Engineer: The target is a flavodoxin family protein from Bullifex: MQACIVIGGKNKDDQGILAVAKALSKGLESQGHSVDIINAYIDNDKKLTFYDYVIVGSSATTAFGGSIPDVISTFLKRCGQVSGKRCLAFVTKGGLRSQKTLSSLMKIMEQEGMYLKYSEVFKNEASALALGKRLNIERNF

The starting design is a 63-residue minibinder: DALMDRYYQVLAQIRALKDRNDELFVRLNGELLEVGNRYRSGEMSRGEFEREVRKYERLAAAQ

Folding the sequences together gives this model.
């Protein structure tokens, strides 16, 4: 399968979310999938139309808000046809605020018509790697 | 929309199960996401959706 991981962290240089995305990618690649990591701040004109599975990762913009960076919604509005695509939402960090941040991300993805198959708050790279090794992104008939 | 807020709250409750029962978390998370997808696509009435959300709320609370 051809998959992508779109990340929109705290800023364009957020190394924490990048490390998590790389770990998730490595796990998926161990299953034989092809995975592209797309930085929503940098790769802002990238089109997602031909990916089979779309993963979107974010982190909170404020300590209290549970909101996500505007770059995520902006990217998703211009990345081509994503309605009906099977997808996964993730957020880095643990705790109650992280769950609200994840719900905000899911809502934005659902507003674009994306078909959520999985969602998680990743505490660390090890958790993302472990999921990537077992996550089924194949179509089920 | 209070029903949609409840849906996301139940999803968060299910995700909180991951550390103590990963197998149950994976199952309930996938099932409730599918419920939400069917509701948004028009395959499920609002009344059916509410019953499903309450079902998963009870399943998560029993843990």
């Amino acid at each position: 399968m051809q998959a992508c991981i779109v990340i929109g962290g705290k800023n364009k240089d957020d190394q924490g979310i990048l490390a998590v995305a790389k770990a998730l990618s490595k796990g998926l690649e161990s299953q034989g999938h092809s995975v592209d990591i797309i930085n929503a701040y940098i790769d802002n004109d990238k089109k997602l139309t031909f990916y089979d599975y779309v993963i979107v990762g974010s982190s909170a913009t404020t300590a209290f808000g549970g909101s996500i960076p505007d770059v995520i919604s902006t990217f998703l509005k211009r990345c081509g046809q994503v309605s009906g695509k099977r997808c996964l939402a993730f957020v880095t960090k643990g705790g109650l605020r992280s769950q609200k941040t994840l719900s905000s991300l899911m809502k934005i993805m659902e507003q674009e018509g994306m078909y959520l198959k999985y969602s998680e708050v990743f505490k660390n790279e090890a958790s993302a790697l472990a999921l990537g090794k077992r996550l089924n992104i194949e179509r089920n008939f | 929309d209070a029903l949609m807020d409840r849906y996301y709250q139940v999803l968060a409750q299910i995700r909180a199960l991951k550390d103590r029962n990963d197998e149950l978390f994976v199952r309930l998370n996938g099932e409730l996401l599918e419920v939400g997808n069917r509701y948004r696509s028009g395959e499920m009435s609002r009344g059916e959706f509410e019953r499903e959300v309450r079902k998963y709320e009870r399943l998560a609370a029993a843990q």

Where do they meet?

Analyst: Every structure and binding outcome here is a computational prediction, not a measurement. The site spans a helical stretch of the target from Gln99 to Glu110, a loop carrying Tyr115, Leu116 and Lys117, and a strand from Tyr118 to Val121. The binder's first helix lies along the helical stretch and reaches the strand, while its second helix covers the loop and Tyr118.

Engineer: Binder Leu11, in the first helix, only grazes target Met106. What does L11Q do?

Analyst: It ranks far lower than the starting design, and no reliable binding pose emerges. That light contact hardly explains so large a drop, though a polar amide may be poorly tolerated beside methionine.

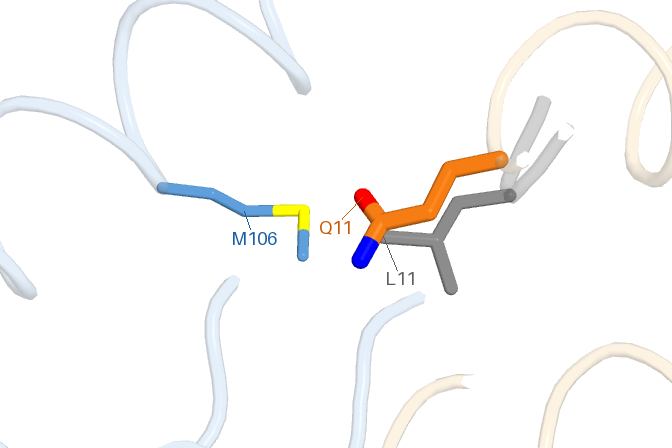
L11Q beside target Met106, with the old side chain in gray, the new one in orange and the target in blue. Throughout, dashed lines are the polar contacts of just the one model drawn; a bond that most other predictions lack is treated as absent in the text.

Engineer: In the binder's second helix, Phe25 rests against target Tyr118. What about F25H?

Analyst: It ranks about level with the start. His25 hydrogen-bonds to target Glu120, while binder Asn29 picks up target Tyr118 and Ser119. These gains may simply offset the lost phenylalanine packing, and the replacement is not kept.

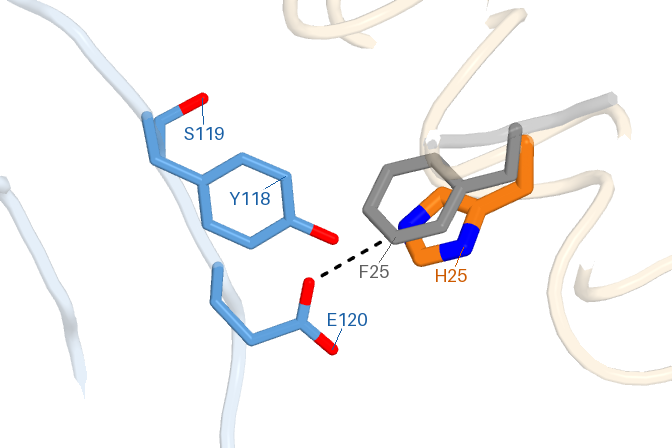
F25H with target Tyr118, Ser119 and Glu120.

Engineer: Binder Leu33, in the same helix, lies against target Lys117 and Tyr118. How does L33M fare?

Analyst: It scores far below the start, and the binder cannot be placed with confidence. Methionine is also hydrophobic, so leucine's compact, branched shape may be what matters.

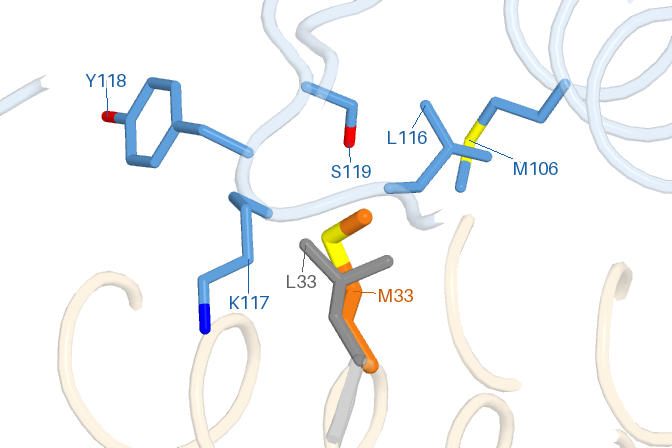
L33M with target Met106 and Leu116 through Ser119.

Engineer: Ala12 in the binder's first helix touches target Gln99. What happens with A12I?

Analyst: The modelled interface deteriorates sharply, leaving no dependable pose. Isoleucine may be too bulky for this close approach to the target helix.

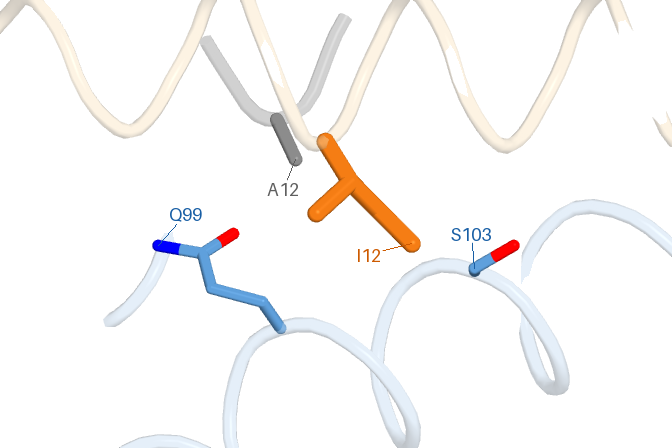
A12I near target Gln99 and Ser103.

Engineer: Gly30 in the binder's second helix has no consistent target contact. And G30I?

Analyst: That variant ranks far higher and becomes the current lead. Ile30 packs against target Tyr118, and binder Asn29 gains a hydrogen bond to target Ser119. Some contacts fade, including the salt bridge from binder Asp22 to target Arg134. Covering the aromatic ring probably outweighs them, and replacing glycine may also steady the helix.

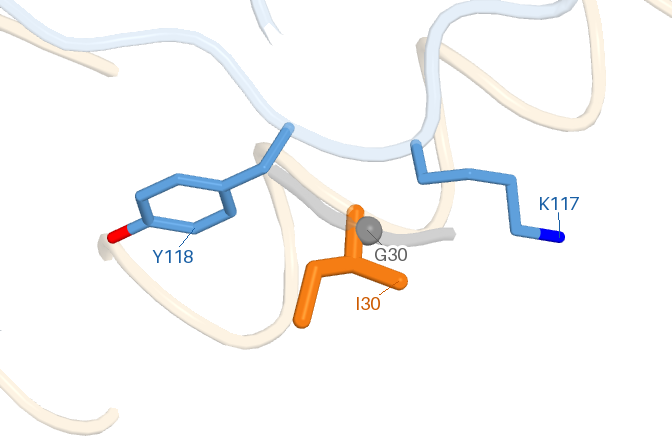
G30I beside target Lys117 and Tyr118.

Engineer: With Ile30 carried forward, binder Ala12 still meets target Gln99. What does A12H give?

Analyst: It scores below the current lead. His12 contacts and hydrogen-bonds to Gln99, but binder Arg15 loses its own hydrogen bond to that residue. Together with the isoleucine result, this suggests that a small side chain fits best here.

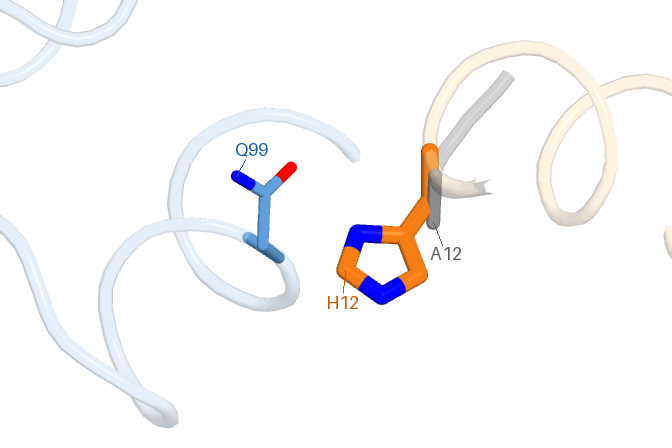
A12H next to target Gln99.

Engineer: Binder Phe25 now only brushes target Tyr118, Ser119 and Glu120. How does F25I compare?

Analyst: It ranks lower. Ile25 makes no lasting target contact, and binder Asn29 loses a hydrogen bond to Ser119, although it and binder Val26 now lean on Tyr118. The phenyl ring may help position its neighbours along the strand.

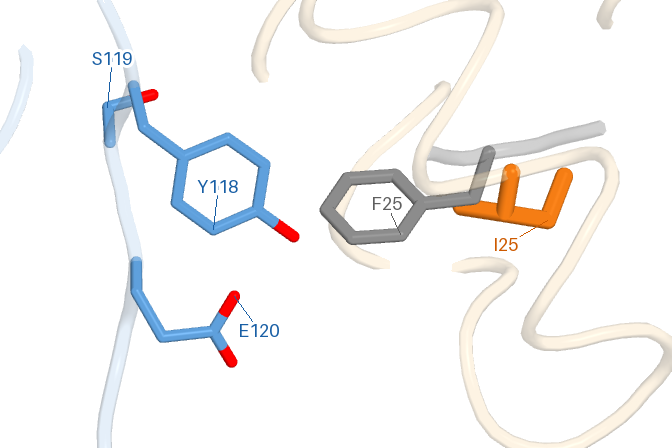
F25I with target Tyr118, Ser119 and Glu120.

Engineer: Asp5, early in the binder's first helix, is in marginal contact with target Lys107. What about D5L?

Analyst: The ranking is essentially unchanged, so Asp5 stays. Leu5 finds no regular partner, while binder Arg40 gains a hydrogen bond to the backbone of target Glu110. Position 5 seems too peripheral to matter much.

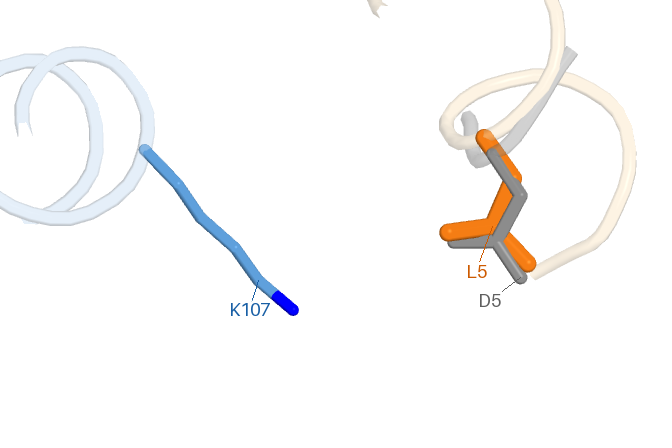
D5L near target Lys107.

Engineer: Binder Tyr8 lies across target Met106, Lys107 and Glu110, hydrogen-bonding to the glutamate. What follows from Y8N?

Analyst: The modelled interface deteriorates greatly. Asn8 loses those contacts and just skims target Ser103. Asparagine is probably too short to replace a ring that covers the helix surface and holds out a hydroxyl to the glutamate.

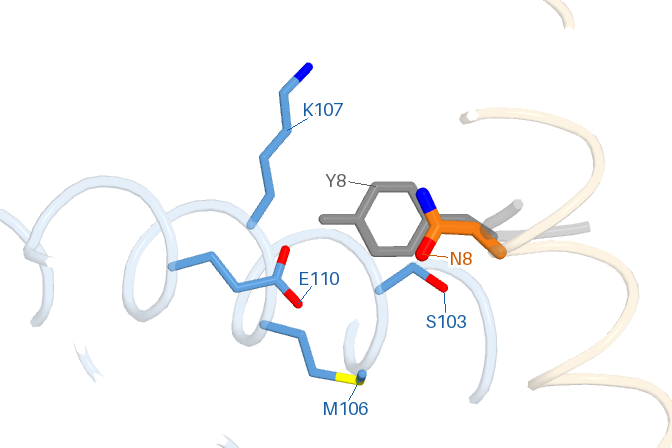
Y8N with target Ser103, Met106, Lys107 and Glu110.

Engineer: In the current lead, binder Leu33 sits against target Tyr118. How does L33F do?

Analyst: It ranks far lower, with no trustworthy pose to inspect. As with methionine, a shape mismatch is a plausible cause.

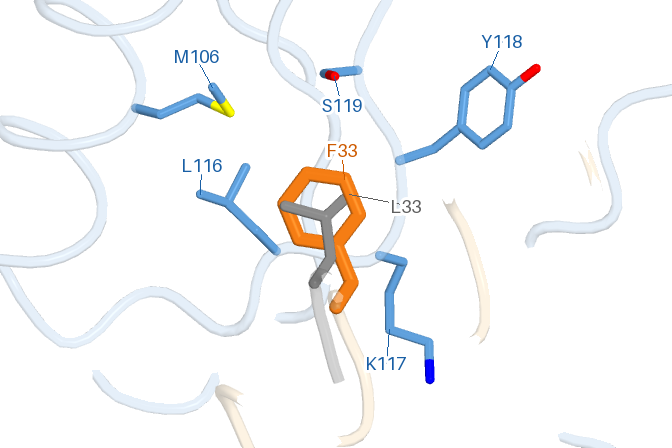
L33F with target Met106 and Leu116 through Ser119.

Engineer: Tyr7 in the binder's first helix scarcely reaches target Glu110. What does Y7H change?

Analyst: It scores about the same and is not carried forward. His7 has no stable target contact, though binder Leu11 settles against target Met106 and binder Asn29 against target Tyr118. Apparently neither ring at position 7 contributes much.

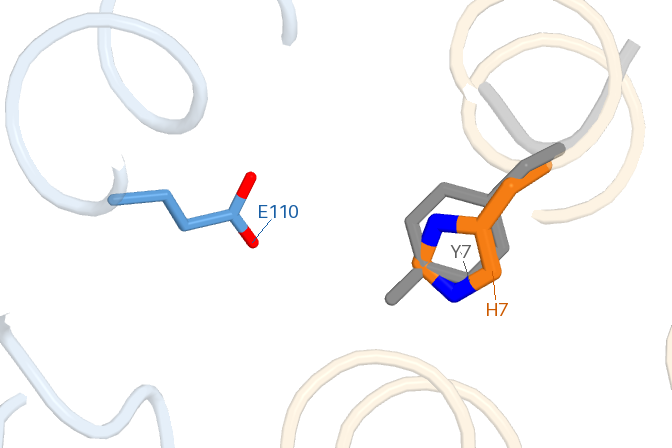
Y7H near target Glu110.

Engineer: The next variant combines R6H and R15H in the first helix. Binder Arg6 has no regular target partner. Binder Arg15 touches target Gln99, Glu120 and Val121, hydrogen-bonds to Gln99 and Ser119, and forms a salt bridge with Glu120. What is the result?

Analyst: The modelled interface improves, and both replacements join Ile30 in the current lead. His6 stays clear of the target. His15 fits against Gln99, Ser119 and Glu120, keeping a hydrogen bond to Ser119 without the salt bridge, and binder Asn29 gains packing with target Tyr118. A compact polar ring may suit the space between helix and strand, but neither replacement appears alone, so the credit cannot be assigned.

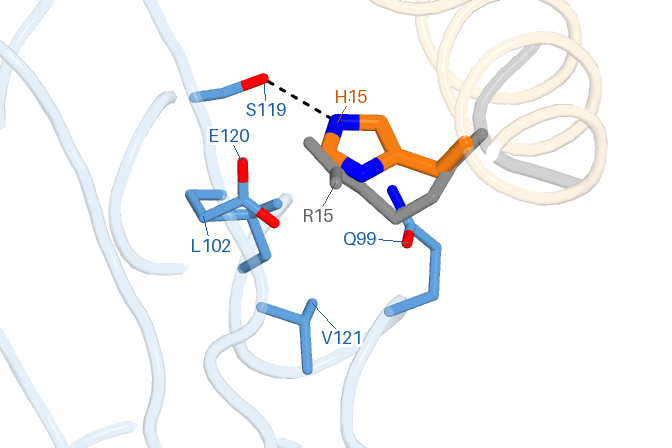
R15H with target Gln99, Leu102, Ser119, Glu120 and Val121.

Engineer: Binder Leu33 now contacts target Leu116 and Tyr118. What does L33F do in this setting?

Analyst: It scores far below the current lead. This time there is a pose, with Phe33 touching target Met106 and Leu116 through Ser119. However, hydrogen bonds from binder Asn29 to Ser119 and from binder Glu34 to target Tyr115 are lost. The larger ring may gain its contacts by disturbing those of its neighbours.

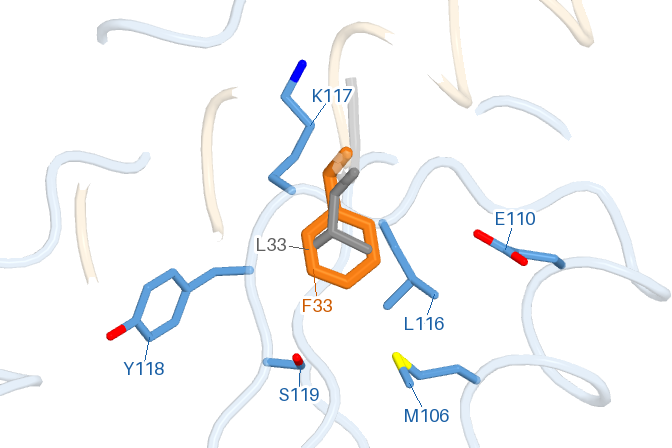
L33F with target Met106, Glu110 and Leu116 through Ser119.

Engineer: Lys18 in the binder's first helix forms a salt bridge with target Glu120. And K18D?

Analyst: The variant ranks far lower. Asp18 has no persistent target contact. The likely cost is the lost salt bridge, compounded by a negative charge near the glutamate.

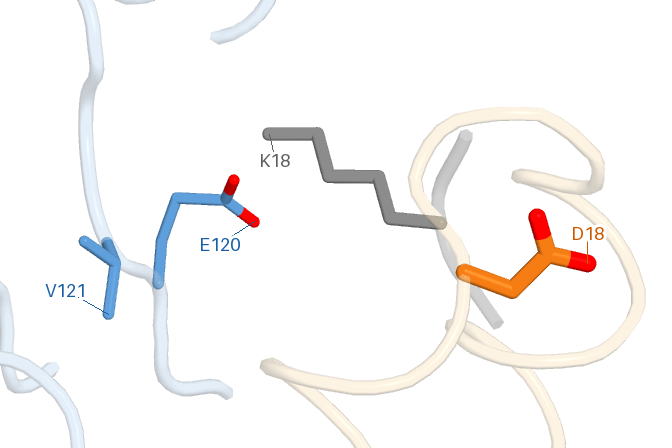
K18D near target Glu120 and Val121.

Engineer: Back at binder Leu33, against target Leu116 and Tyr118, how does L33Q fare?

Analyst: The modelled interface deteriorates severely. Gln33 touches target Met106 and Tyr118 and hydrogen-bonds to Ser119, but leaves Leu116. That bond probably fails to repay the cost of burying an amide among largely nonpolar side chains.

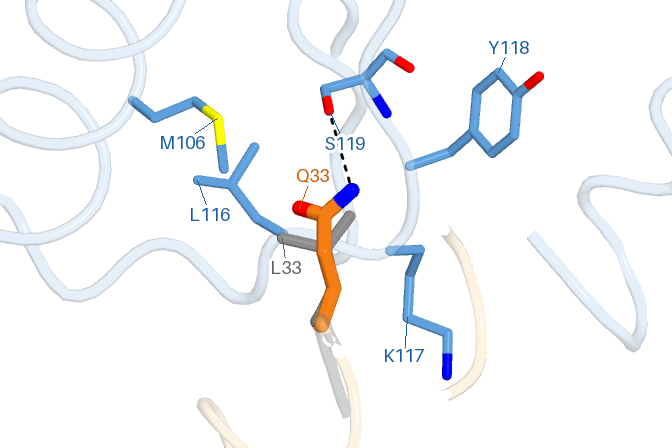
L33Q with target Met106 and Leu116 through Ser119.

Engineer: Binder His15 contacts target Gln99, Ser119 and Glu120, and binder Asn29 rests on target Tyr118. Both hydrogen-bond to Ser119. What happens with H15L and N29W together?

Analyst: The pair scores far below the current lead, and the binder shifts on the target. Leu15 still touches Ser119 and Glu120, while Trp29 spreads from target Leu116 to Ser119 and bonds to the Lys117 backbone. The hydrogen bonds to Ser119 vanish, and binder Ile30 and Leu33 come off Tyr118. Lost polar pairing and added bulk could both contribute, but this variant cannot separate them.

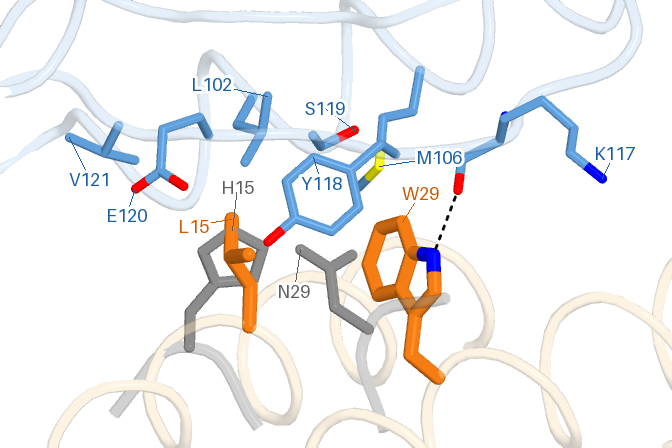
H15L and N29W with target Leu102, Met106 and Lys117 through Val121.

Engineer: Besides touching target Tyr118, binder Asn29 bonds to both the backbone and side chain of Ser119. What about N29S alone?

Analyst: It ranks lower. Ser29 makes only glancing contact with Tyr118 and no hydrogen bond to Ser119. Serine is polar, but presumably too short to span the gap.

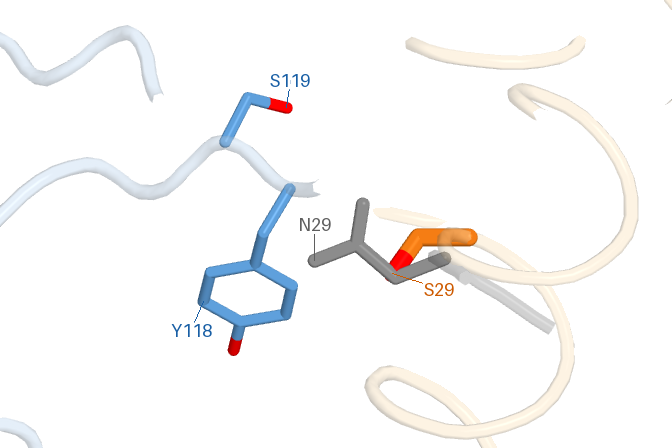
N29S beside target Tyr118 and Ser119.

Engineer: And N29M, replacing that same asparagine at target Tyr118 and Ser119?

Analyst: It ranks far lower than the current lead. Met29 hardly engages either residue. Methionine has length but lacks the amide's donor and acceptor, which suggests that this position needs both reach and hydrogen bonding.

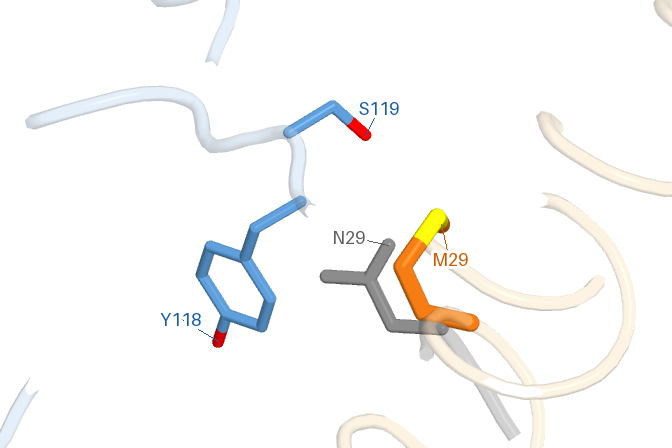
N29M beside target Tyr118 and Ser119.

Engineer: Binder Tyr7 still only grazes target Glu110. What does Y7R do?

Analyst: It scores above the current lead and takes its place. Arg7 forms a salt bridge with Glu110, binder Tyr8 regains packing there, and binder Asp5 pairs with target Lys107. A few contacts lapse, including the hydrogen bond from binder Glu34 to target Tyr115. Since histidine here makes little difference, arginine's reach and positive charge are the likely advantage.

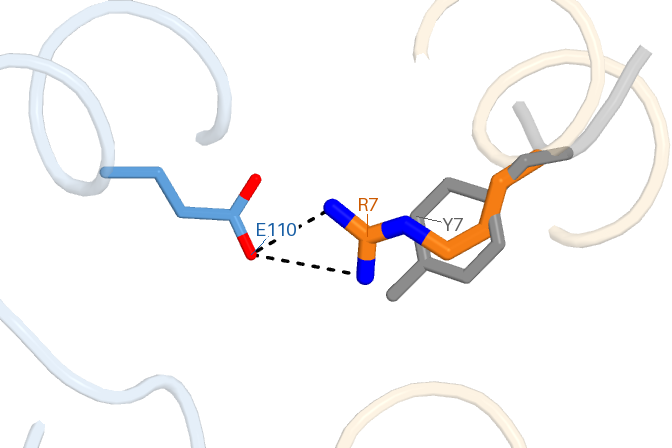
Y7R next to target Glu110.

Engineer: Which design is best overall?

Analyst: The one carrying R6H, Y7R, R15H and G30I, which ranks far higher than the start and has a confidently predicted interface. Its sequence is: DALMDHRYQVLAQIHALKDRNDELFVRLNIELLEVGNRYRSGEMSRGEFEREVRKYERLAAAQ

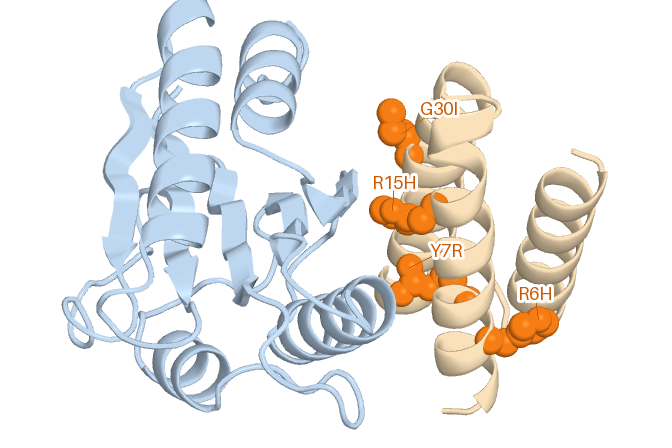
The whole final complex, with the target in pale blue, the binder in pale orange and the side chains changed by R6H, Y7R, R15H and G30I as orange spheres.

Engineer: So what does this target want from a binder?

Analyst: The predictions favor closely fitted hydrophobic packing around target Tyr118, supplied by binder Ile30 and Leu33. Beside that patch, they favor hydrogen bonds to target Ser119 from the amide of binder Asn29 and from a polar residue at position 15, where histidine is supported only as part of a paired replacement. Along the target helix, the preferred binder residues are a tyrosine at 8, a leucine at 11 near target Met106, and a small alanine at 12 facing target Gln99.

At the edges, the predictions favor complementary charge, especially binder Arg7 opposite target Glu110 and binder Lys18 opposite target Glu120. Binder Asp19, Glu34 and Arg40 also form modelled salt bridges, with target Lys123, Lys117 and Glu110 respectively, though no variant tests them.

In the binder, the predictions argue against adding bulk at 12, shrinking Tyr8, making Leu11 polar, putting isoleucine at 25, reversing the charge at 18 or giving up the amide at 29. Position 33 looks particularly selective: flexible, aromatic and polar replacements all rank far lower than leucine, even when they touch more of the target.